# Antibody Fv variants against a tail assembly chaperone

Target, tail assembly chaperone: MAKFKLSLAALPDFKLPVKFKLANDQDVEVIFTVKHKKTSELQELLQKEDLSTKELITAIASDWDLEEEFNEENVIEFADLFPASTVALTTAYMQALAGQRVKN

Starting Fv, numbered sequentially along each chain: VH: QVQLVQSGAEVKKPGASVKVSCKASGYTFTDYLINWMRQAPGQGLEWMGWINPNSGDTTYADKFQGRVTFTLDTSISTAYMELSRLRSDDTAVYYCARTRLLEGIPLPGSDIWGQGTLVTVSS VL: DVVMTQSPLSLPVTLGQPASISCRSSQSELEHGGPSFFHWYLQKPGQSPQLLIYLLLIRASGVPDRFSGSGSGTDFTLKISRVEAEDVGVYYCMQIFNWIYTFGQGTKLEIK

All structures and binding outcomes described here are computational predictions, and none comes from an assay.

## Round 1: VL L55F

Relative to the starting Fv, the initial template, VL L55F is predicted to leave complex formation essentially unaffected. In CDR-L2, leucine rests against target L46, T90 and M94, whereas phenylalanine keeps only L46 and M94. Elsewhere, VH E103 loses its contacts with target S52 and T53, while VH R100 gains a hydrogen bond to the target E49 backbone. The mutation is not kept.

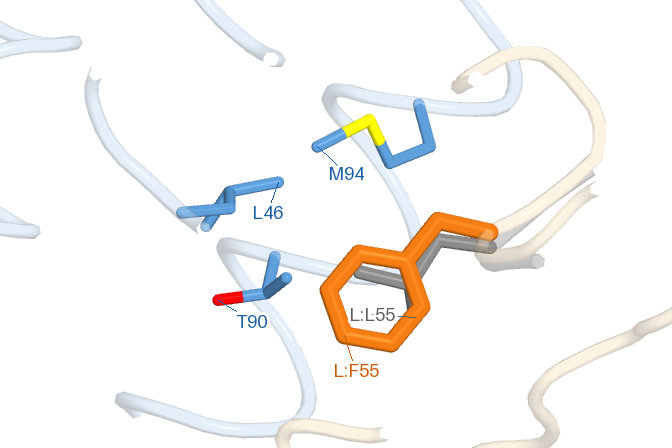
VL L55F beside target L46, T90 and M94, with the old side chain gray, the new one orange and target residues blue. Dashes in these pictures mark polar contacts in a single prediction; a bond that most other predictions lack is treated as absent in the text.

## Round 2: VL R59S

The computed effect of VL R59S on binding, judged against the template, is neutral. This CDR-L2 residue hydrogen-bonds to target Q43 through its backbone. Serine preserves that bond, which probably explains why the arginine side chain is dispensable. The template stays as it is.

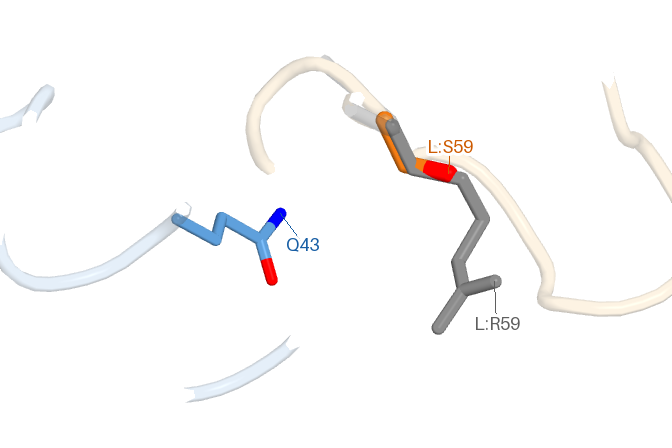
VL R59S with target Q43.

## Round 3: VL L57S

The predicted verdict on VL L57S is greatly reduced binding. The CDR-L2 leucine sits against target T39, M94, L97 and A98, a largely nonpolar helical patch, and the serine variant cannot be placed reliably on the target. A small polar side chain would presumably leave this patch poorly covered. Leucine is retained.

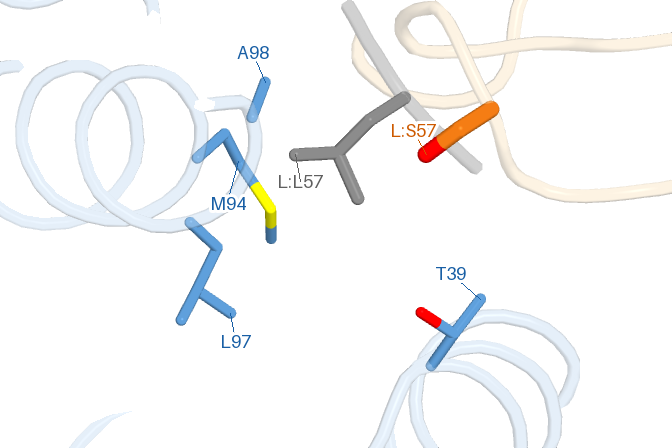
VL L57S with target T39, M94, L97 and A98.

## Round 4: VH R100K/I105L

With VH R100K/I105L, both in CDR-H3, modelled binding deteriorates versus the template. Arginine hydrogen-bonds to the backbone of target L46 and K48, while lysine instead forms a salt bridge with target E49. The new leucine keeps isoleucine's contact with target T86 and adds V87. Loss of the backbone bonds is a plausible cause, although the mutations are not separated. Neither is kept.

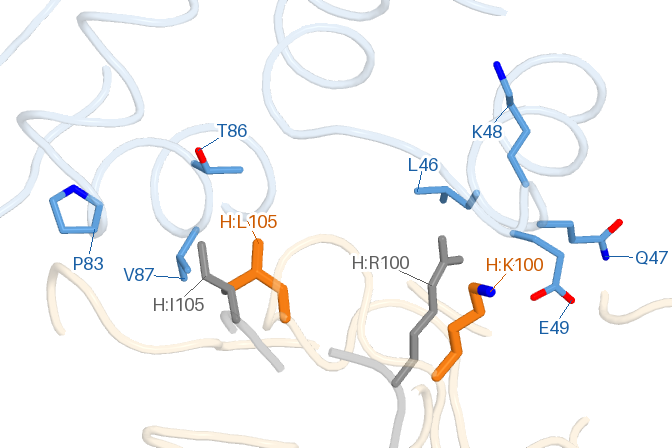
VH R100K/I105L with target residues including L46, K48, E49, T86 and V87.

## Round 5: VL L56W

For VL L56W, binding is expected to fall below that of the template. Leucine at this CDR-L2 position lies against target M94, Q95 and A98. The tryptophan variant has no dependable bound structure, so it is only an inference that the indole is too bulky for this helix face. The template is unchanged.

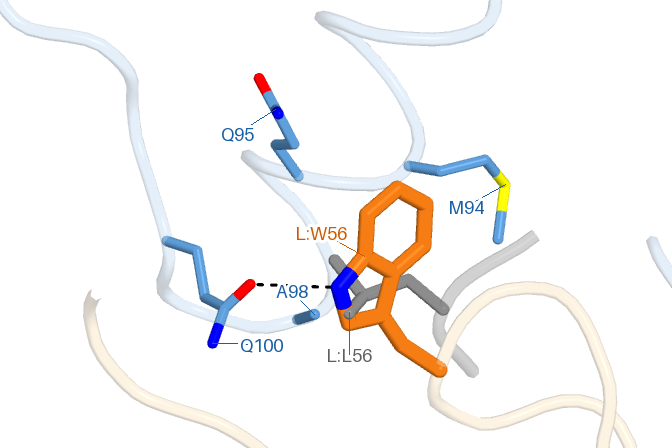
VL L56W near target M94, Q95, A98 and Q100.

## Round 6: VH E103Y/VL R59H

Relative to the template, VH E103Y/VL R59H is predicted to disfavor complex formation. VH E103, in CDR-H3, touches target S52 and hydrogen-bonds to the side chain and backbone of T53, while the VL R59 backbone bonds to target Q43. The variant's placement is uncertain. Replacing a carboxylate with a large ring may disrupt the T53 site, but the histidine could also be responsible. Both mutations are dropped.

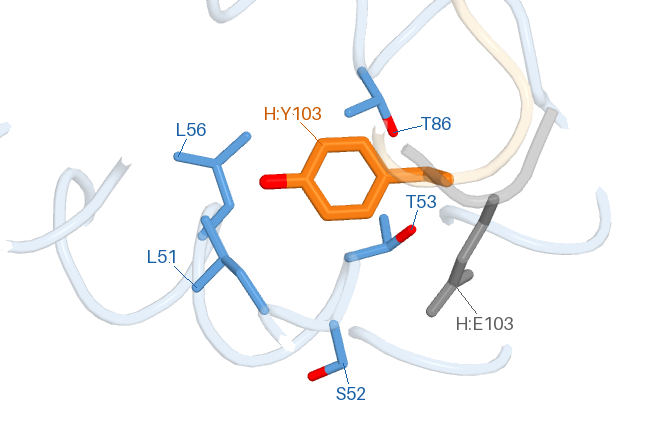
VH E103Y with target L51, S52, T53, L56 and T86.

## Round 7: VL G33V

The effect of VL G33V on predicted binding is neutral against the template. Glycine in CDR-L1 only grazes target K19, whereas valine leans on target K21. This added contact with a strand residue appears too peripheral to matter, and glycine stays.

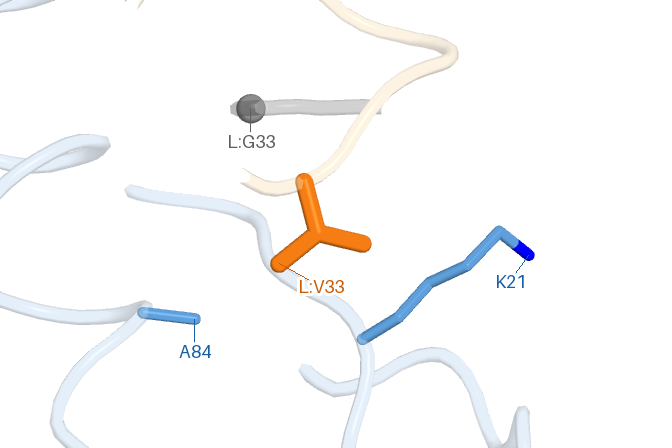
VL G33V near target K21 and A84, with the old binder superimposed on the new pose.

## Round 8: VH E103L/I105M

The computed verdict on VH E103L/I105M is unchanged binding. Leucine trades glutamate's hydrogen bonds for packing against target T53, L56 and T86, and methionine contacts target V87 where isoleucine met T86. The backbone bond from VL S36 to target T91 is also lost. Nonpolar packing may offset the missing polar contacts, suggesting that an acid is not obligatory at VH 103. The pair is not carried forward.

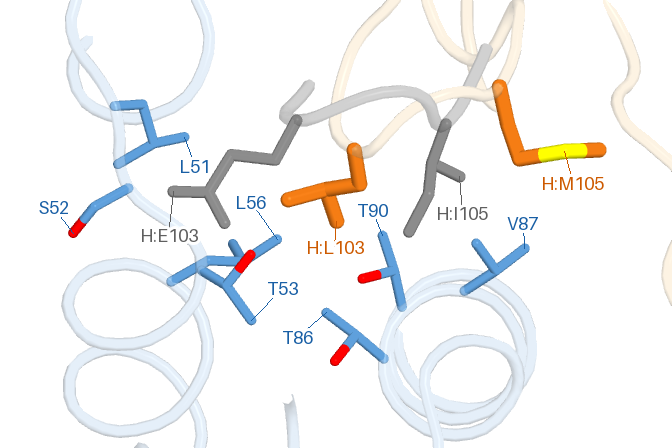
VH E103L/I105M among target residues including S52, T53, L56, T86 and V87.

## Round 9: VL G33E/S36T

With VL G33E/S36T in CDR-L1, predicted binding holds steady versus the template. Glycine's faint contact with target K19 gives way to a glutamate with no stable partner. Threonine, like serine, bonds to target T91 through its backbone, an interaction that needs no particular side chain. VH R100 adds a bond to the target E49 backbone without evident benefit, and the template stands.

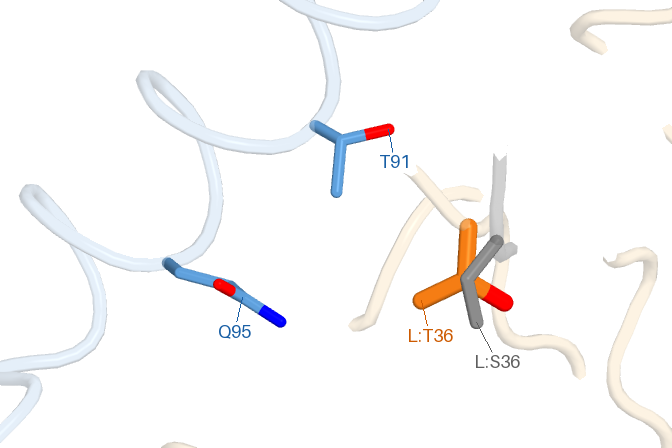
VL S36T with target T91 and Q95.

## Round 10: VH R100I

For VH R100I, the model expects weaker binding than for the template. Arginine donates hydrogen bonds to the backbone of target L46 and K48, where a helix runs into a loop. An isoleucine side chain cannot do this, and the variant yields no reliable complex. Together with round 4, this suggests that the guanidinium group's reach and bonding geometry matter. Arginine is retained.

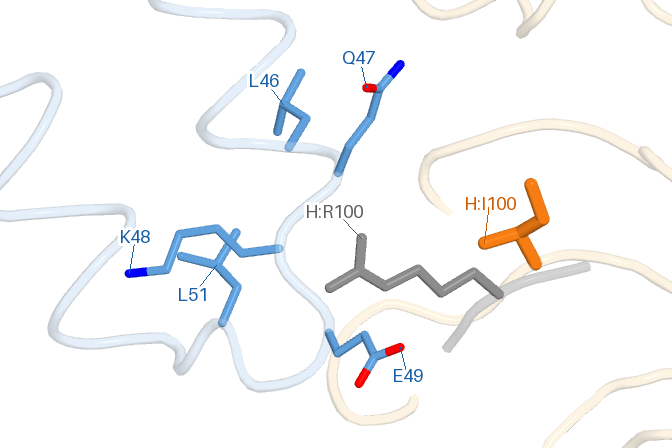
VH R100I with target L46, Q47, K48, E49 and L51.

## Round 11: VH E103D

Relative to the template, VH E103D seems in the predictions to favor complex formation. Aspartate keeps the hydrogen bonds to the side chain and backbone of target T53, and packs against T53 rather than S52. VH R100 gains packing and a backbone-directed bond at target E49, and VL S72 reaches target Q100, although VL L56 loses target A98. The shorter acid may hold the same polar site with less flexibility. This variant becomes the template.

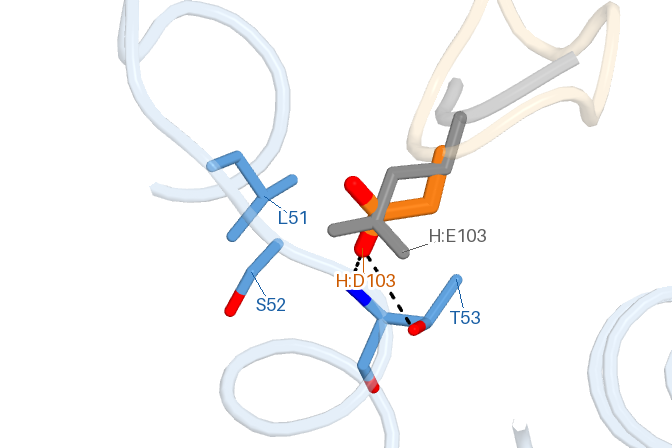
VH E103D beside target L51, S52 and T53.

## Round 12: VL G34Y

Judged against the new template, the modelled effect of VL G34Y on binding is neutral. Neither glycine nor tyrosine at this CDR-L1 position makes a persistent target contact, so the ring apparently has nothing to engage. It is not adopted.

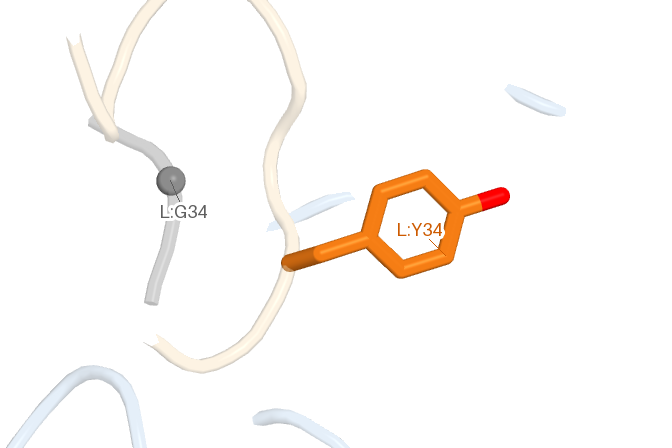
VL G34Y, with the old binder overlaid on the new pose and no target residue near enough to draw.

## Round 13: VL E29S

The verdict on VL E29S is no change in predicted binding. The CDR-L1 glutamate merely brushes target Q95, and serine is similarly marginal beside target T91 and Q95. The negative charge therefore seems to contribute little. The template keeps glutamate.

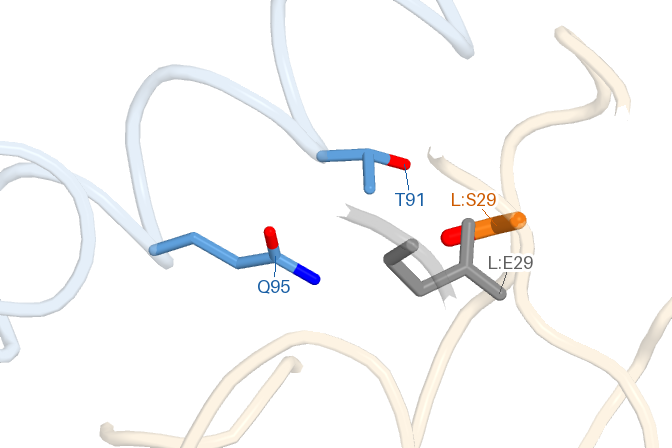
VL E29S with target T91 and Q95.

## Round 14: VL E29L/P35E

With VL E29L/P35E, computed binding stays level with the template. Leucine makes fuller contact with target Q95, while glutamate retains proline's contact with target V87 but not A88. VL L30 and the VL G73 backbone also engage target Q95, and VL F37 loses target T90. These gains and losses around CDR-L1 may cancel. Neither mutation is kept.

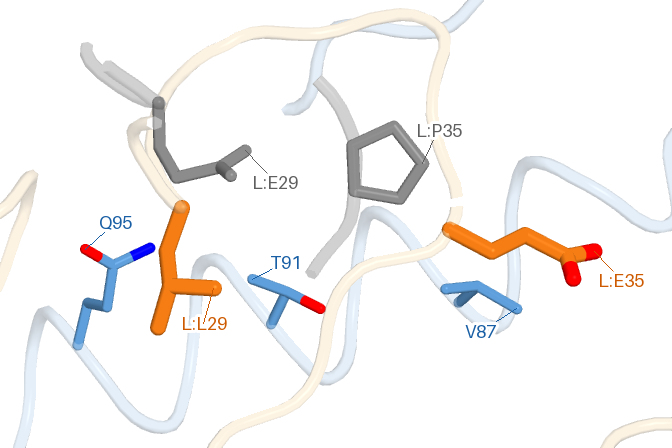
VL E29L/P35E with target V87, T91 and Q95, the old binder superimposed on the new pose.

## Round 15: VL L56I

For VL L56I, binding is expected to rise over the template. Leucine contacts target M94 and Q95, whereas isoleucine meets target A98. VL F37 gains target T91, but packing is lost between VH R100 and target E49 and between VL P35 and target A88, as is the VH D103 bond to the target T53 backbone. The β-branched side chain may seat CDR-L2 better, though the contacts alone do not explain the gain. The mutation joins VH E103D in the template.

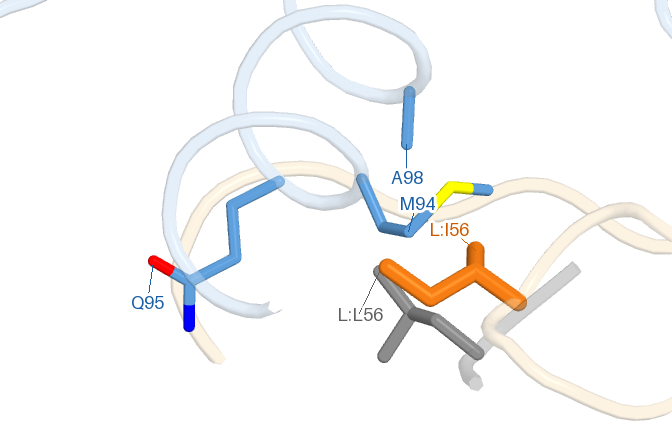
VL L56I beside target M94, Q95 and A98.

## Round 16: VH P108F/VL F37V

Relative to the template, VH P108F/VL F37V is predicted to favor complex formation. In CDR-H3, a proline with no lasting target contact becomes a phenylalanine that lies against target L46. In CDR-L1, a phenylalanine on target V87, T90 and T91 becomes a valine that only skims V87 and T91.

The Fv shifts on the target. VH D103 picks up target S52 and regains its bond to the T53 backbone, and VH L107 meets target T90, while VH I105 loses target V87 and VL I56 loses target A98. Moving aromatic bulk between the loops may improve the fit, but neither mutation can be credited alone. Both are kept.

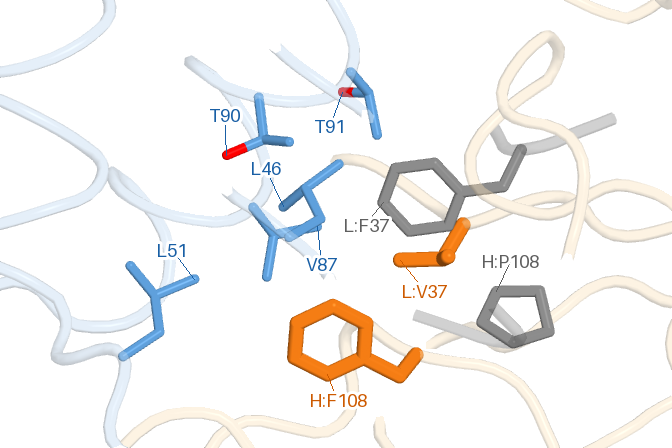
VH P108F/VL F37V with target L46, L51, V87, T90 and T91.

## Final design and target preferences

The best design of the series carries VH E103D/P108F and VL F37V/L56I. It is predicted to bind far better than the starting Fv, with a confidently modelled interface.

Final Fv: VH: QVQLVQSGAEVKKPGASVKVSCKASGYTFTDYLINWMRQAPGQGLEWMGWINPNSGDTTYADKFQGRVTFTLDTSISTAYMELSRLRSDDTAVYYCARTRLLDGIPLFGSDIWGQGTLVTVSS VL: DVVMTQSPLSLPVTLGQPASISCRSSQSELEHGGPSVFHWYLQKPGQSPQLLIYLILIRASGVPDRFSGSGSGTDFTLKISRVEAEDVGVYYCMQIFNWIYTFGQGTKLEIK

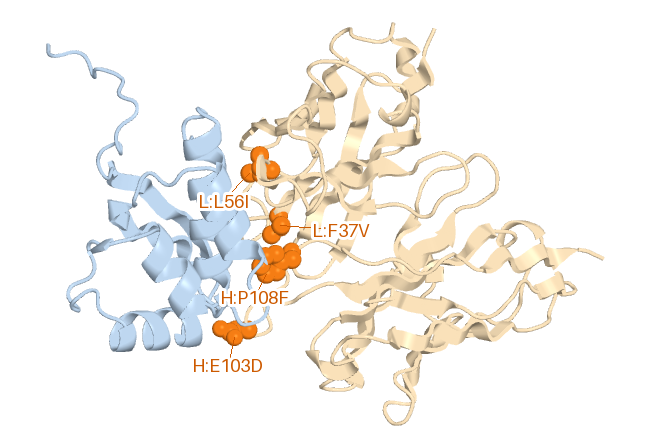
The final complex, with the target pale blue, the Fv pale orange and side chains that differ from the start as orange spheres.

The predictions favor a binder that covers the target's helices with nonpolar side chains. In CDR-L2, VL L55, L57 and I58 together cover target L42, L46, T90, M94, L97 and A98, and isoleucine is the preferred residue tested at VL 56, beside target Q95. VL Y54 and VH F108 add aromatic packing on target L46, the latter tested only alongside the smaller VL V37. VH I105 and L107 extend the coverage to target T86, V87 and T90.

At the neighboring target loop, the predictions favor hydrogen bonding: arginine at VH 100 for the backbone of target L46 and K48, and aspartate at VH 103 for target T53. The substitutions tried at VL 29 and 33–36 make little predicted difference, as does serine at VL 59. The predictions argue most strongly against serine at VL 57, and also against tryptophan at VL 56, isoleucine at VH 100, and the pairs VH R100K/I105L and VH E103Y/VL R59H.